The starting design is a 115-residue nanobody that sits against a mostly helical face of barstar (barnase inhibitor) from Catenulispora. The structures here are computed, as is every gain or loss in binding, and none has been checked by experiment.

Target sequence: MTALAHVLGETGPGVHIWNSDRSAAEIRAEAAEIGWRCVVVDCSRVHDKPQFLEECERSYRFPAYFGHNWDALADCLADLQWLPPPTPGSGGGILTVVEDSNTFAFADLDAYSIALEVWEEAAEAWRRIGVPFTVLLRPGE

Starting nanobody: QLQLVESGGGLVQAGGSMRLSCAASRNDDSNVVGWHRQAPGKQRELVAKISNGETSDADSVKGRFTISRDNTKNTVYLQMNSLKVEDTAVYYCAALLSSDGRAYWGQGTQVTVSS

A model of the two together, with the target as the first chain:
């Protein structure tokens, strides 16, 4: 089983497919060990844009001012100051693990495509200040 | 990158049939290929999809449209039967690639159903 640090080094920032049998709890623990913030976005019940934005609000713990639109999502993903690092002062990146991404994709391909673009924009924003921002898509069954 | 090219659209009388083709620019693996349509003034909607040999169609076209795939030609077809004026739209082929998880869209082909 390949260490998470190696996986992140090989994929780099941005949005990528990752077919691992690890549980979300295992991934979160591994991310904490290497100083990365870890967010799990569970798409198993996501069938459209409003449901996706609600899931992101919950999973990233967006503040109450979140506007529930694509621009608001982009702004919040480029901020994330309310998410503490797993260890004070750690300099790791930001990891998002998307569970059952195919559920969302099959239900609403247009919204899914925009979501990926927004995640890529977030990765570019974080890259400009030297922070890796990586999204690992787990398609599901 | 994947490029998709739709063909087969045009003018058809209500009650008629038409087959659309979606050719991929290369032999890339894909988990999902779908046909979408956008009628004037409406949002784009999925009408049929194929994934791992399994197919489905939307309620709006139930039983009238059939999606199929010819893996030897990297081509996906949409057979449209019993066409109605309400089926008039630009039809788009879309693919969700299993290798990168991203969606790719064609430029669309116009289907016009006259009464």
């Amino acid at each position: 089983m390949t260490a998470l640090a190696h996986v992140l080094g090989e994929t780099g920032p941005g949005v990528h497919i990752w077919n691992s049998d690890r549980s979300a709890a295992e991934i979160r623990a591994e991310a904490a060990e290497i100083g990365w913030r870890c967010v799990v976005v569970d798409c198993s019940r996501v069938h459209d844009k409003p449901q996706f934005l609600e899931e992101c609000e919950r999973s990233y713990r967006f503040p109450a001012y979140f506007g529930h639109n694509w621009d608001a999502l982009a702004d919040c993903l480029a901020d994330l100051q309310w998410l503490p690092p797993p260890t004070p002062g750690s300099g790791g990146g930001i990891l998002t693990v998307v569970e059952d991404s195919n559920t969302f994709a099959f239900a609403d391909l247009d919204a899914y495509s925009i979501a990926l673009e927004v995640w890529e924009e977030a990765a570019e924003a974080w890259r400009r200040i030297g922070v890796p921002f990586t999204v690992l898509l787990r398609p599901g069954e | 990158q994947l490029q998709l090219v739709e063909s087969g659209g045009g003018l058809v009388q209500a009650g008629g049939s038409m087959r659309l083709s979606c050719a991929a620019s290369r032999n890339d693996d894909s988990n999902v290929v779908g046909w979408h349509r956008q009628a004037p003034g409406k949002q784009r909607e999925l009408v049929a999809k194929i994934s791992n040999g399994e197919t489905s169609d939307a309620d709006s076209v139930k039983g009238r449209f059939t999606i199929s795939r010819d893996n030897t030609k990297n081509t996906v077809y949409l057979q449209m039967n019993s066409l109605k004026v309400e089926d008039t739209a630009v039809y788009y082929c879309a693919a969700l690639l299993s290798s990168d998880g991203r969606a790719y869209w064609g430029q669309g082909t116009q289907v016009t159903v006259s009464s």

Residues are numbered sequentially along each chain, not by an antibody scheme. In the nanobody's CDR3 loop, Leu96 rests against the target's Ala105, Phe106, Leu109 and Tyr112, and residues 101 to 103 extend the interface. Val32 in CDR1 also meets target Phe106. From the framework, Arg44 forms a salt bridge with target Asp110, and Trp105 lies against that same aspartate. Each mutant is built from and compared with the working design, the best one so far.

## G101M

Replacing Gly101 in CDR3 with methionine makes predicted binding much weaker. The glycine's backbone hydrogen-bonds to target Tyr112, whereas the mutant cannot be placed reliably on the target. Glycine allows close approaches and unusual backbone angles, and a long side chain may interfere with either.

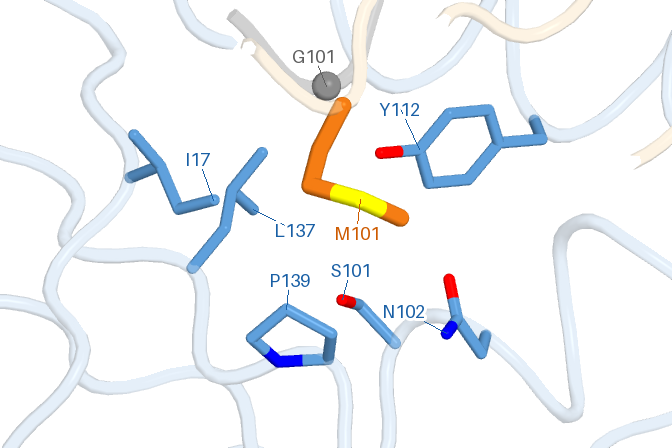
G101M near target Ile17, Asn102 and Tyr112, with the old residue in gray, the new one in orange and target residues in blue. The close-ups each come from a single predicted structure, whose polar contacts are dashed; the text goes by what most predictions agree on, which may be fewer bonds.

## R102H

With R102H, also in CDR3, predicted binding is weaker. Arg102 hydrogen-bonds to the backbone of target Val15 and forms a salt bridge with Glu120. The mutant's bound position is uncertain, but histidine's shorter, stiffer side chain may lack the reach this site needs.

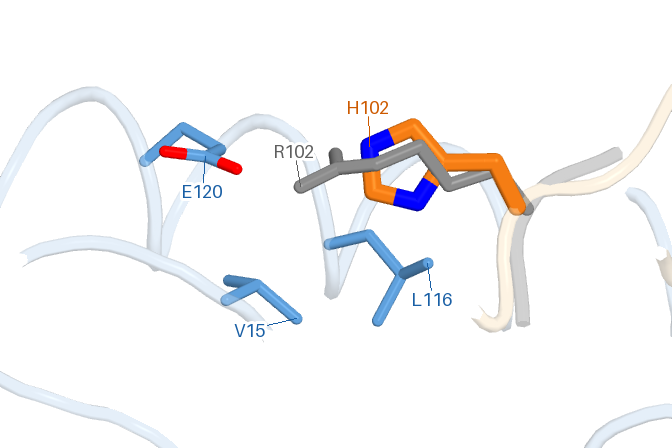
R102H beside target Val15, Leu116 and Glu120.

## D100L

The CDR3 mutation D100L weakens predicted binding sharply. Asp100 only grazes target Ile17, and the leucine version yields no trustworthy complex. So slight a contact does not explain the loss; the aspartate may help shape the loop.

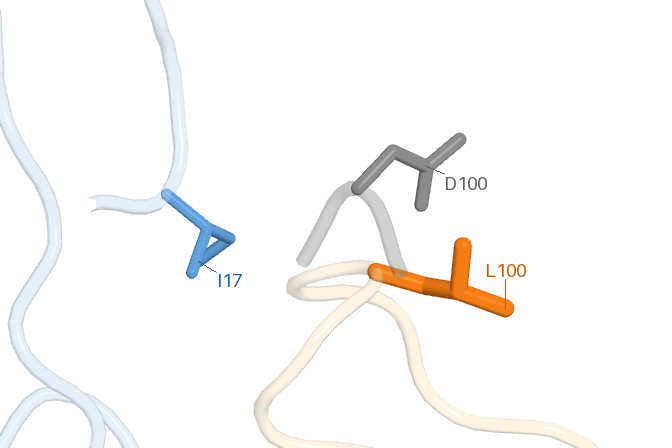
D100L next to target Ile17.

## R102G

R102G leaves predicted binding far weaker. Glycine has no side chain to extend toward target Val15 and Glu120, and no clear binding arrangement emerges. Lost contact and a floppier CDR3 could both contribute.

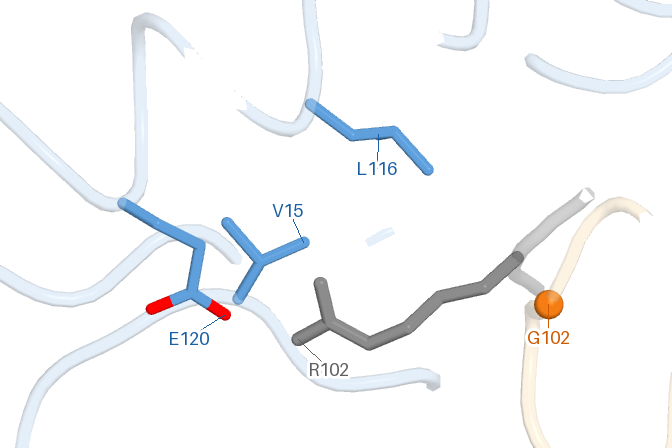
R102G with target Val15, Leu116 and Glu120.

## D100M

Putting methionine in place of Asp100 gives much weaker predicted binding. As with leucine, a hydrophobic side chain near target Ile17 fails to produce a dependable complex. A greasy neighbor alone is evidently a poor reason to remove a charged residue.

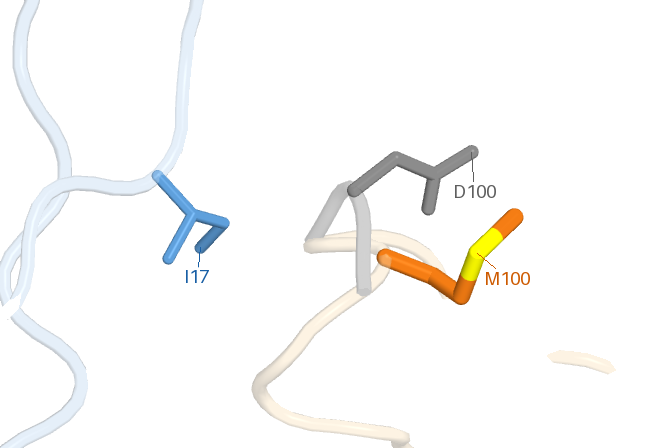
D100M alongside target Ile17.

## A103Q

For A103Q in CDR3, predicted binding is far weaker. Alanine's methyl group sits against target Leu109, while the glutamine mutant has no convincing placement. Its longer side chain is probably hard to fit against the helix.

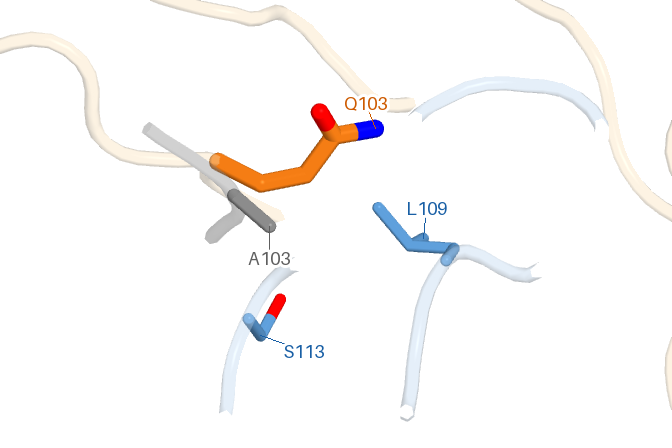
A103Q near target Leu109 and Ser113.

## A103P

A103P strengthens predicted binding and becomes the working design. Proline keeps the contact with target Leu109 and adds Tyr112 and Ser113. Its compact ring seems to cover more of the helix without protruding, and may also stiffen CDR3. Meanwhile, the nanobody's contact with target Phe106 shifts from Val32 to Val33.

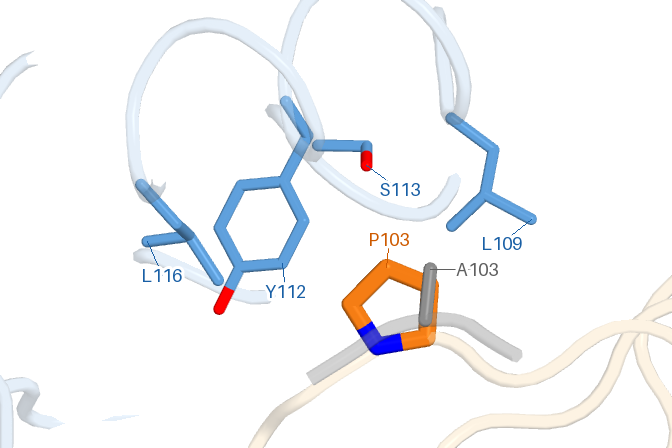
A103P among target Leu109, Tyr112, Ser113 and Leu116.

## S51V

Adding S51V in CDR2 makes predicted binding much stronger, so the working design now carries it along with A103P. Both serine and valine touch target Phe106, but valine offers the aromatic ring a fully nonpolar surface, which is likely a better match. Other nanobody residues adjust too: Asn31 and Val32 take over from Val33 against Phe106, and Arg44 settles against target Asp110.

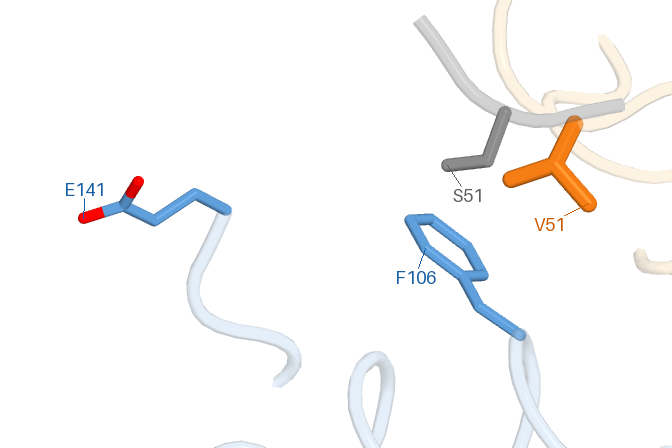
S51V with target Phe106 and Glu141.

## P103M

When Pro103 becomes methionine, predicted binding weakens greatly. Proline fits against target Leu109, Tyr112 and Ser113, but the mutant cannot be positioned with confidence. Together with glutamine, this suggests that long side chains suit the spot poorly, polar or not.

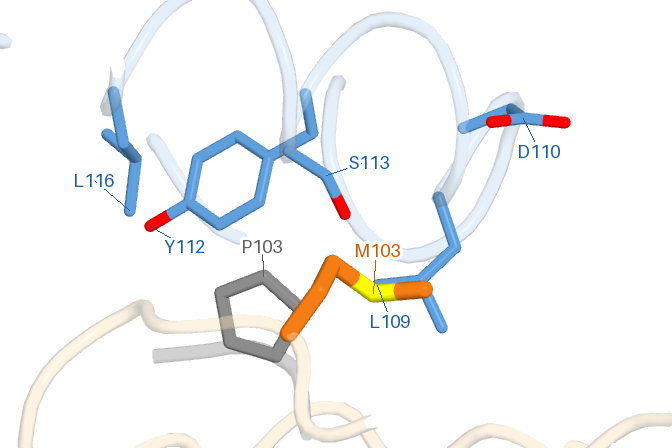
P103M laid onto the working design's pose, near target Leu109, Tyr112 and Ser113.

## V32Y

In CDR1, V32Y brings stronger predicted binding and joins A103P and S51V in the working design. Valine reaches only target Phe106, whereas tyrosine lies against both Phe106 and Leu109. The larger side chain plausibly covers this hydrophobic patch more fully.

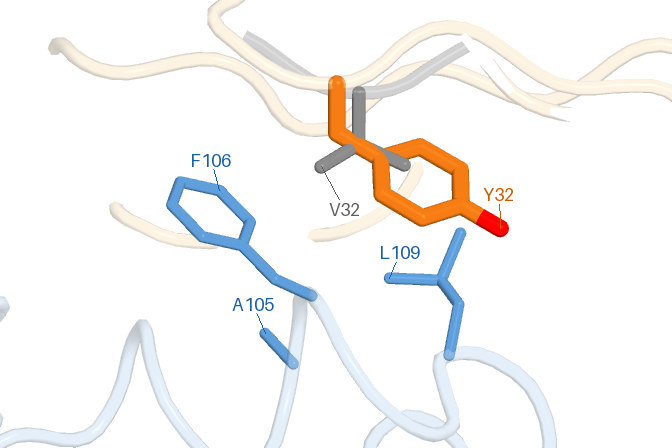
V32Y beside target Ala105, Phe106 and Leu109.

## R102N

Changing Arg102 to asparagine weakens predicted binding. The bonds to target Val15 and Glu120 give way to a faint contact with Leu116, and the nanobody's Leu96 loses touch with target Tyr112. Asparagine can form hydrogen bonds, but appears too short to reach arginine's partners.

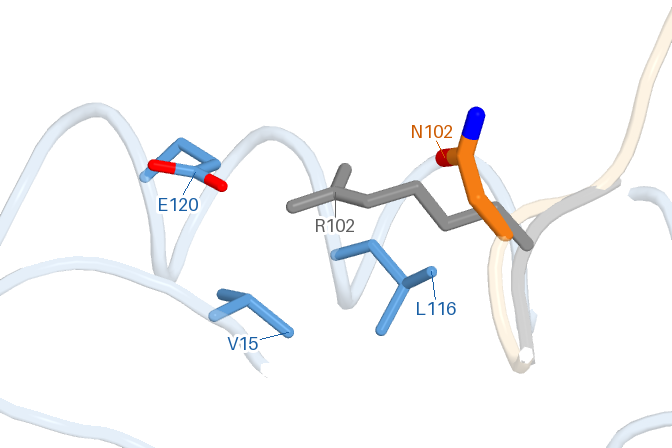
R102N near target Val15, Leu116 and Glu120.

## A94Y

A94Y, at the base of CDR3, results in far weaker predicted binding. Tyrosine makes real contact with target Leu109, which alanine merely brushes. Elsewhere on the nanobody, however, His36 loses its hydrogen bond to target Asp110, Arg44 no longer nestles against that residue, and Leu96 parts from target Ala105. The bulky ring may wedge the surfaces apart.

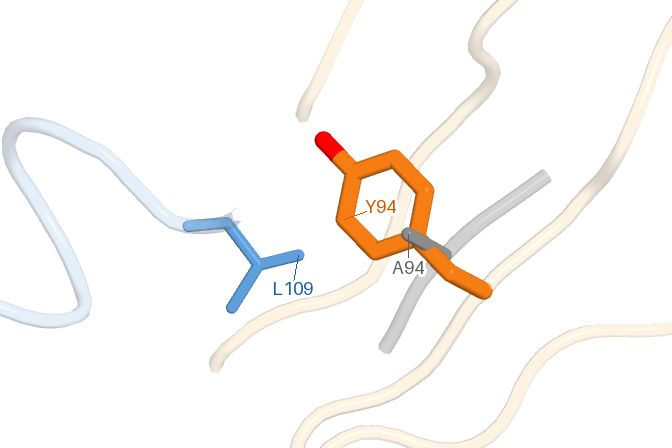
A94Y next to target Leu109.

## P103N

With asparagine replacing Pro103, predicted binding is weaker. The new side chain still touches target Leu109 and Ser113, and even hydrogen-bonds to the serine, but it gives up Tyr112. The added bond apparently does not make up for proline's fit or rigidity.

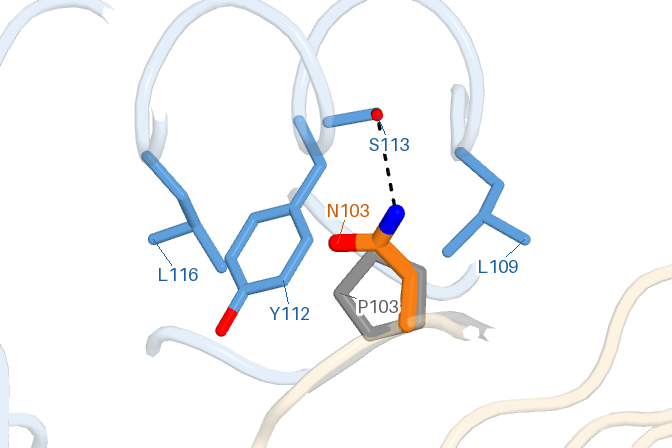
P103N with target Leu109, Tyr112, Ser113 and Leu116.

## D100L in a new background

Repeated on the current working design, D100L gives weaker predicted binding. Asp100 now skims target Ile17 and Leu137, while leucine skims only Ile17. The nanobody's Ser98 gains a hydrogen bond to target Asn102, but its Leu96 loses target Ala105 and Tyr112. These shifts fit the idea that Asp100 influences how the whole loop sits.

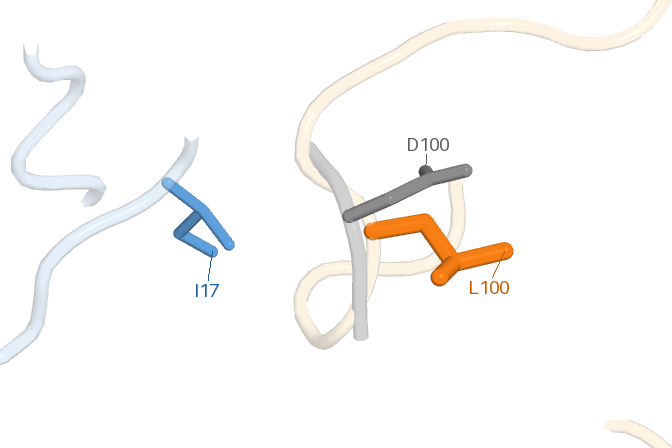
D100L beside target Ile17.

## Y32L

Y32L leaves predicted binding about the same, and the working design keeps tyrosine. Leucine holds on to target Phe106 but not Leu109. Neither an aromatic ring nor that extra contact seems essential, so tyrosine's advantage over valine may come from better coverage of Phe106.

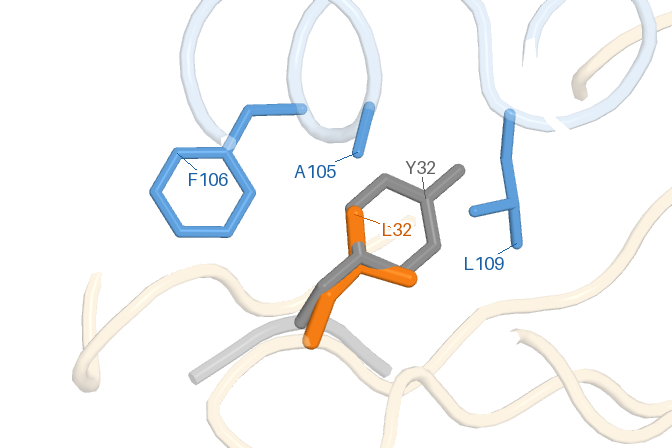
Y32L near target Ala105, Phe106 and Leu109.

## N52S

The CDR2 mutation N52S makes little difference to predicted binding and is not kept. Asn52 has only a glancing contact with target Phe106, and serine has no consistent partner on the target. There seems to be little here to lose.

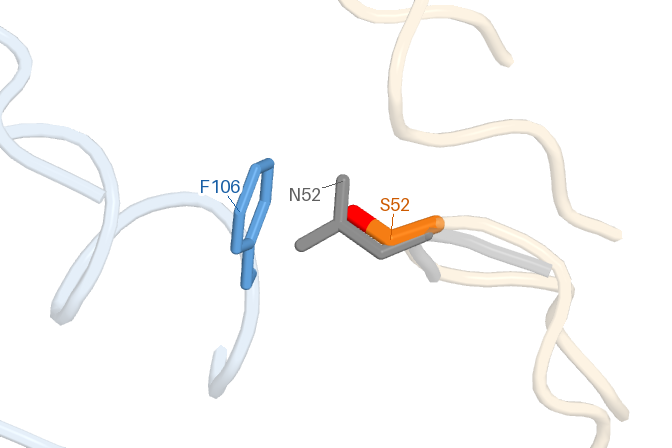
N52S with target Phe106.

## N52I

After N52I, predicted binding is essentially unchanged, so Asn52 stays. Isoleucine sits more fully against target Phe106 than asparagine does. The contacts do not explain why a nonpolar side chain helps at position 51 but not next door.

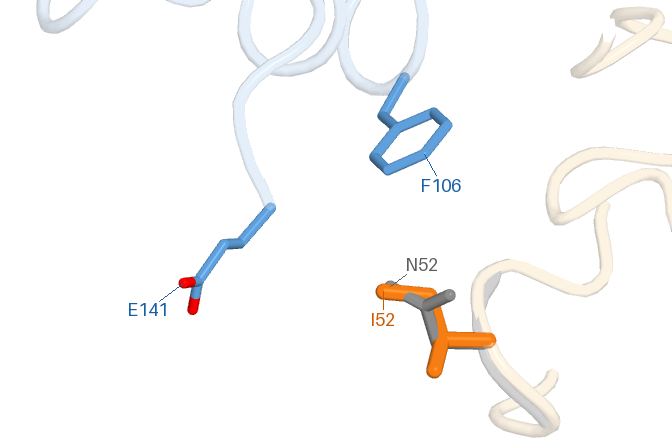
N52I alongside target Phe106 and Glu141.

## R102M

Swapping Arg102 for methionine holds predicted binding roughly level, and arginine remains in the working design. Methionine gives up the hydrogen bond and salt bridge but lies against target Val15, while the nanobody's Pro103 picks up target Leu116. Since histidine, asparagine and glycine all fall short, length may matter more here than charge.

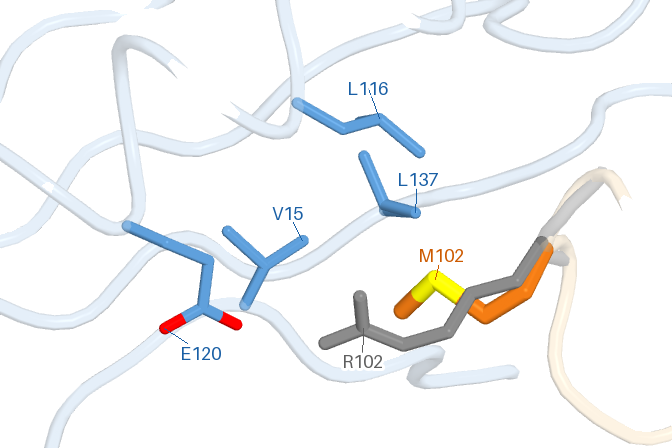
R102M among target Val15, Leu116, Glu120 and Leu137.

## The final design and what the target wants

The best design of the series combines V32Y, S51V and A103P, and its predicted binding is much stronger than that of the starting nanobody.

Final sequence: QLQLVESGGGLVQAGGSMRLSCAASRNDDSNYVGWHRQAPGKQRELVAKIVNGETSDADSVKGRFTISRDNTKNTVYLQMNSLKVEDTAVYYCAALLSSDGRPYWGQGTQVTVSS

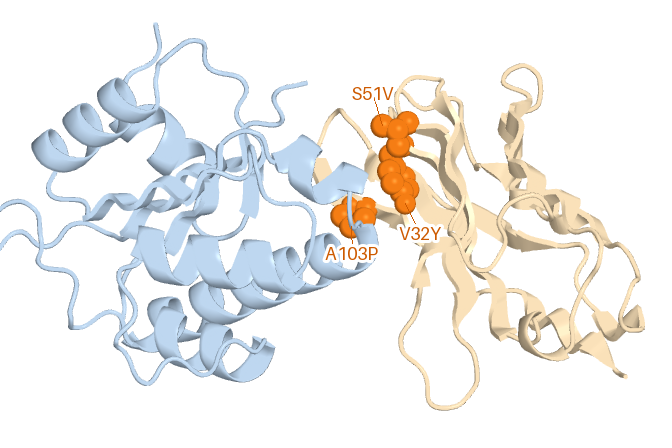
The final complex, with barstar in pale blue, the nanobody in pale orange and the side chains changed by V32Y, S51V and A103P as orange spheres.

The confidently modelled interface centers on the target's Phe106, Leu109 and Tyr112. The predictions favor covering this patch with well-fitted nonpolar surface: valine at nanobody position 51, tyrosine or leucine at 32 and a compact proline at 103, alongside Leu96. At 102 they favor a long side chain that reaches target Val15, either arginine, which also pairs with Glu120, or methionine.

Polar contacts surround that core. The nanobody's His36 and Arg44 engage target Asp110, its Lys49 hydrogen-bonds to the backbone of target Phe106, and its Trp105 hydrogen-bonds to target Ser113. These nanobody positions, like Leu96, are never varied, so their importance is inferred from the model alone.

The predictions also favor keeping Gly101 and Asp100 in CDR3, and avoiding a bulky ring at 94, short side chains at 102 and long ones at 103. On this surface, a new contact is not enough to raise predicted binding, especially when it costs the contacts around it.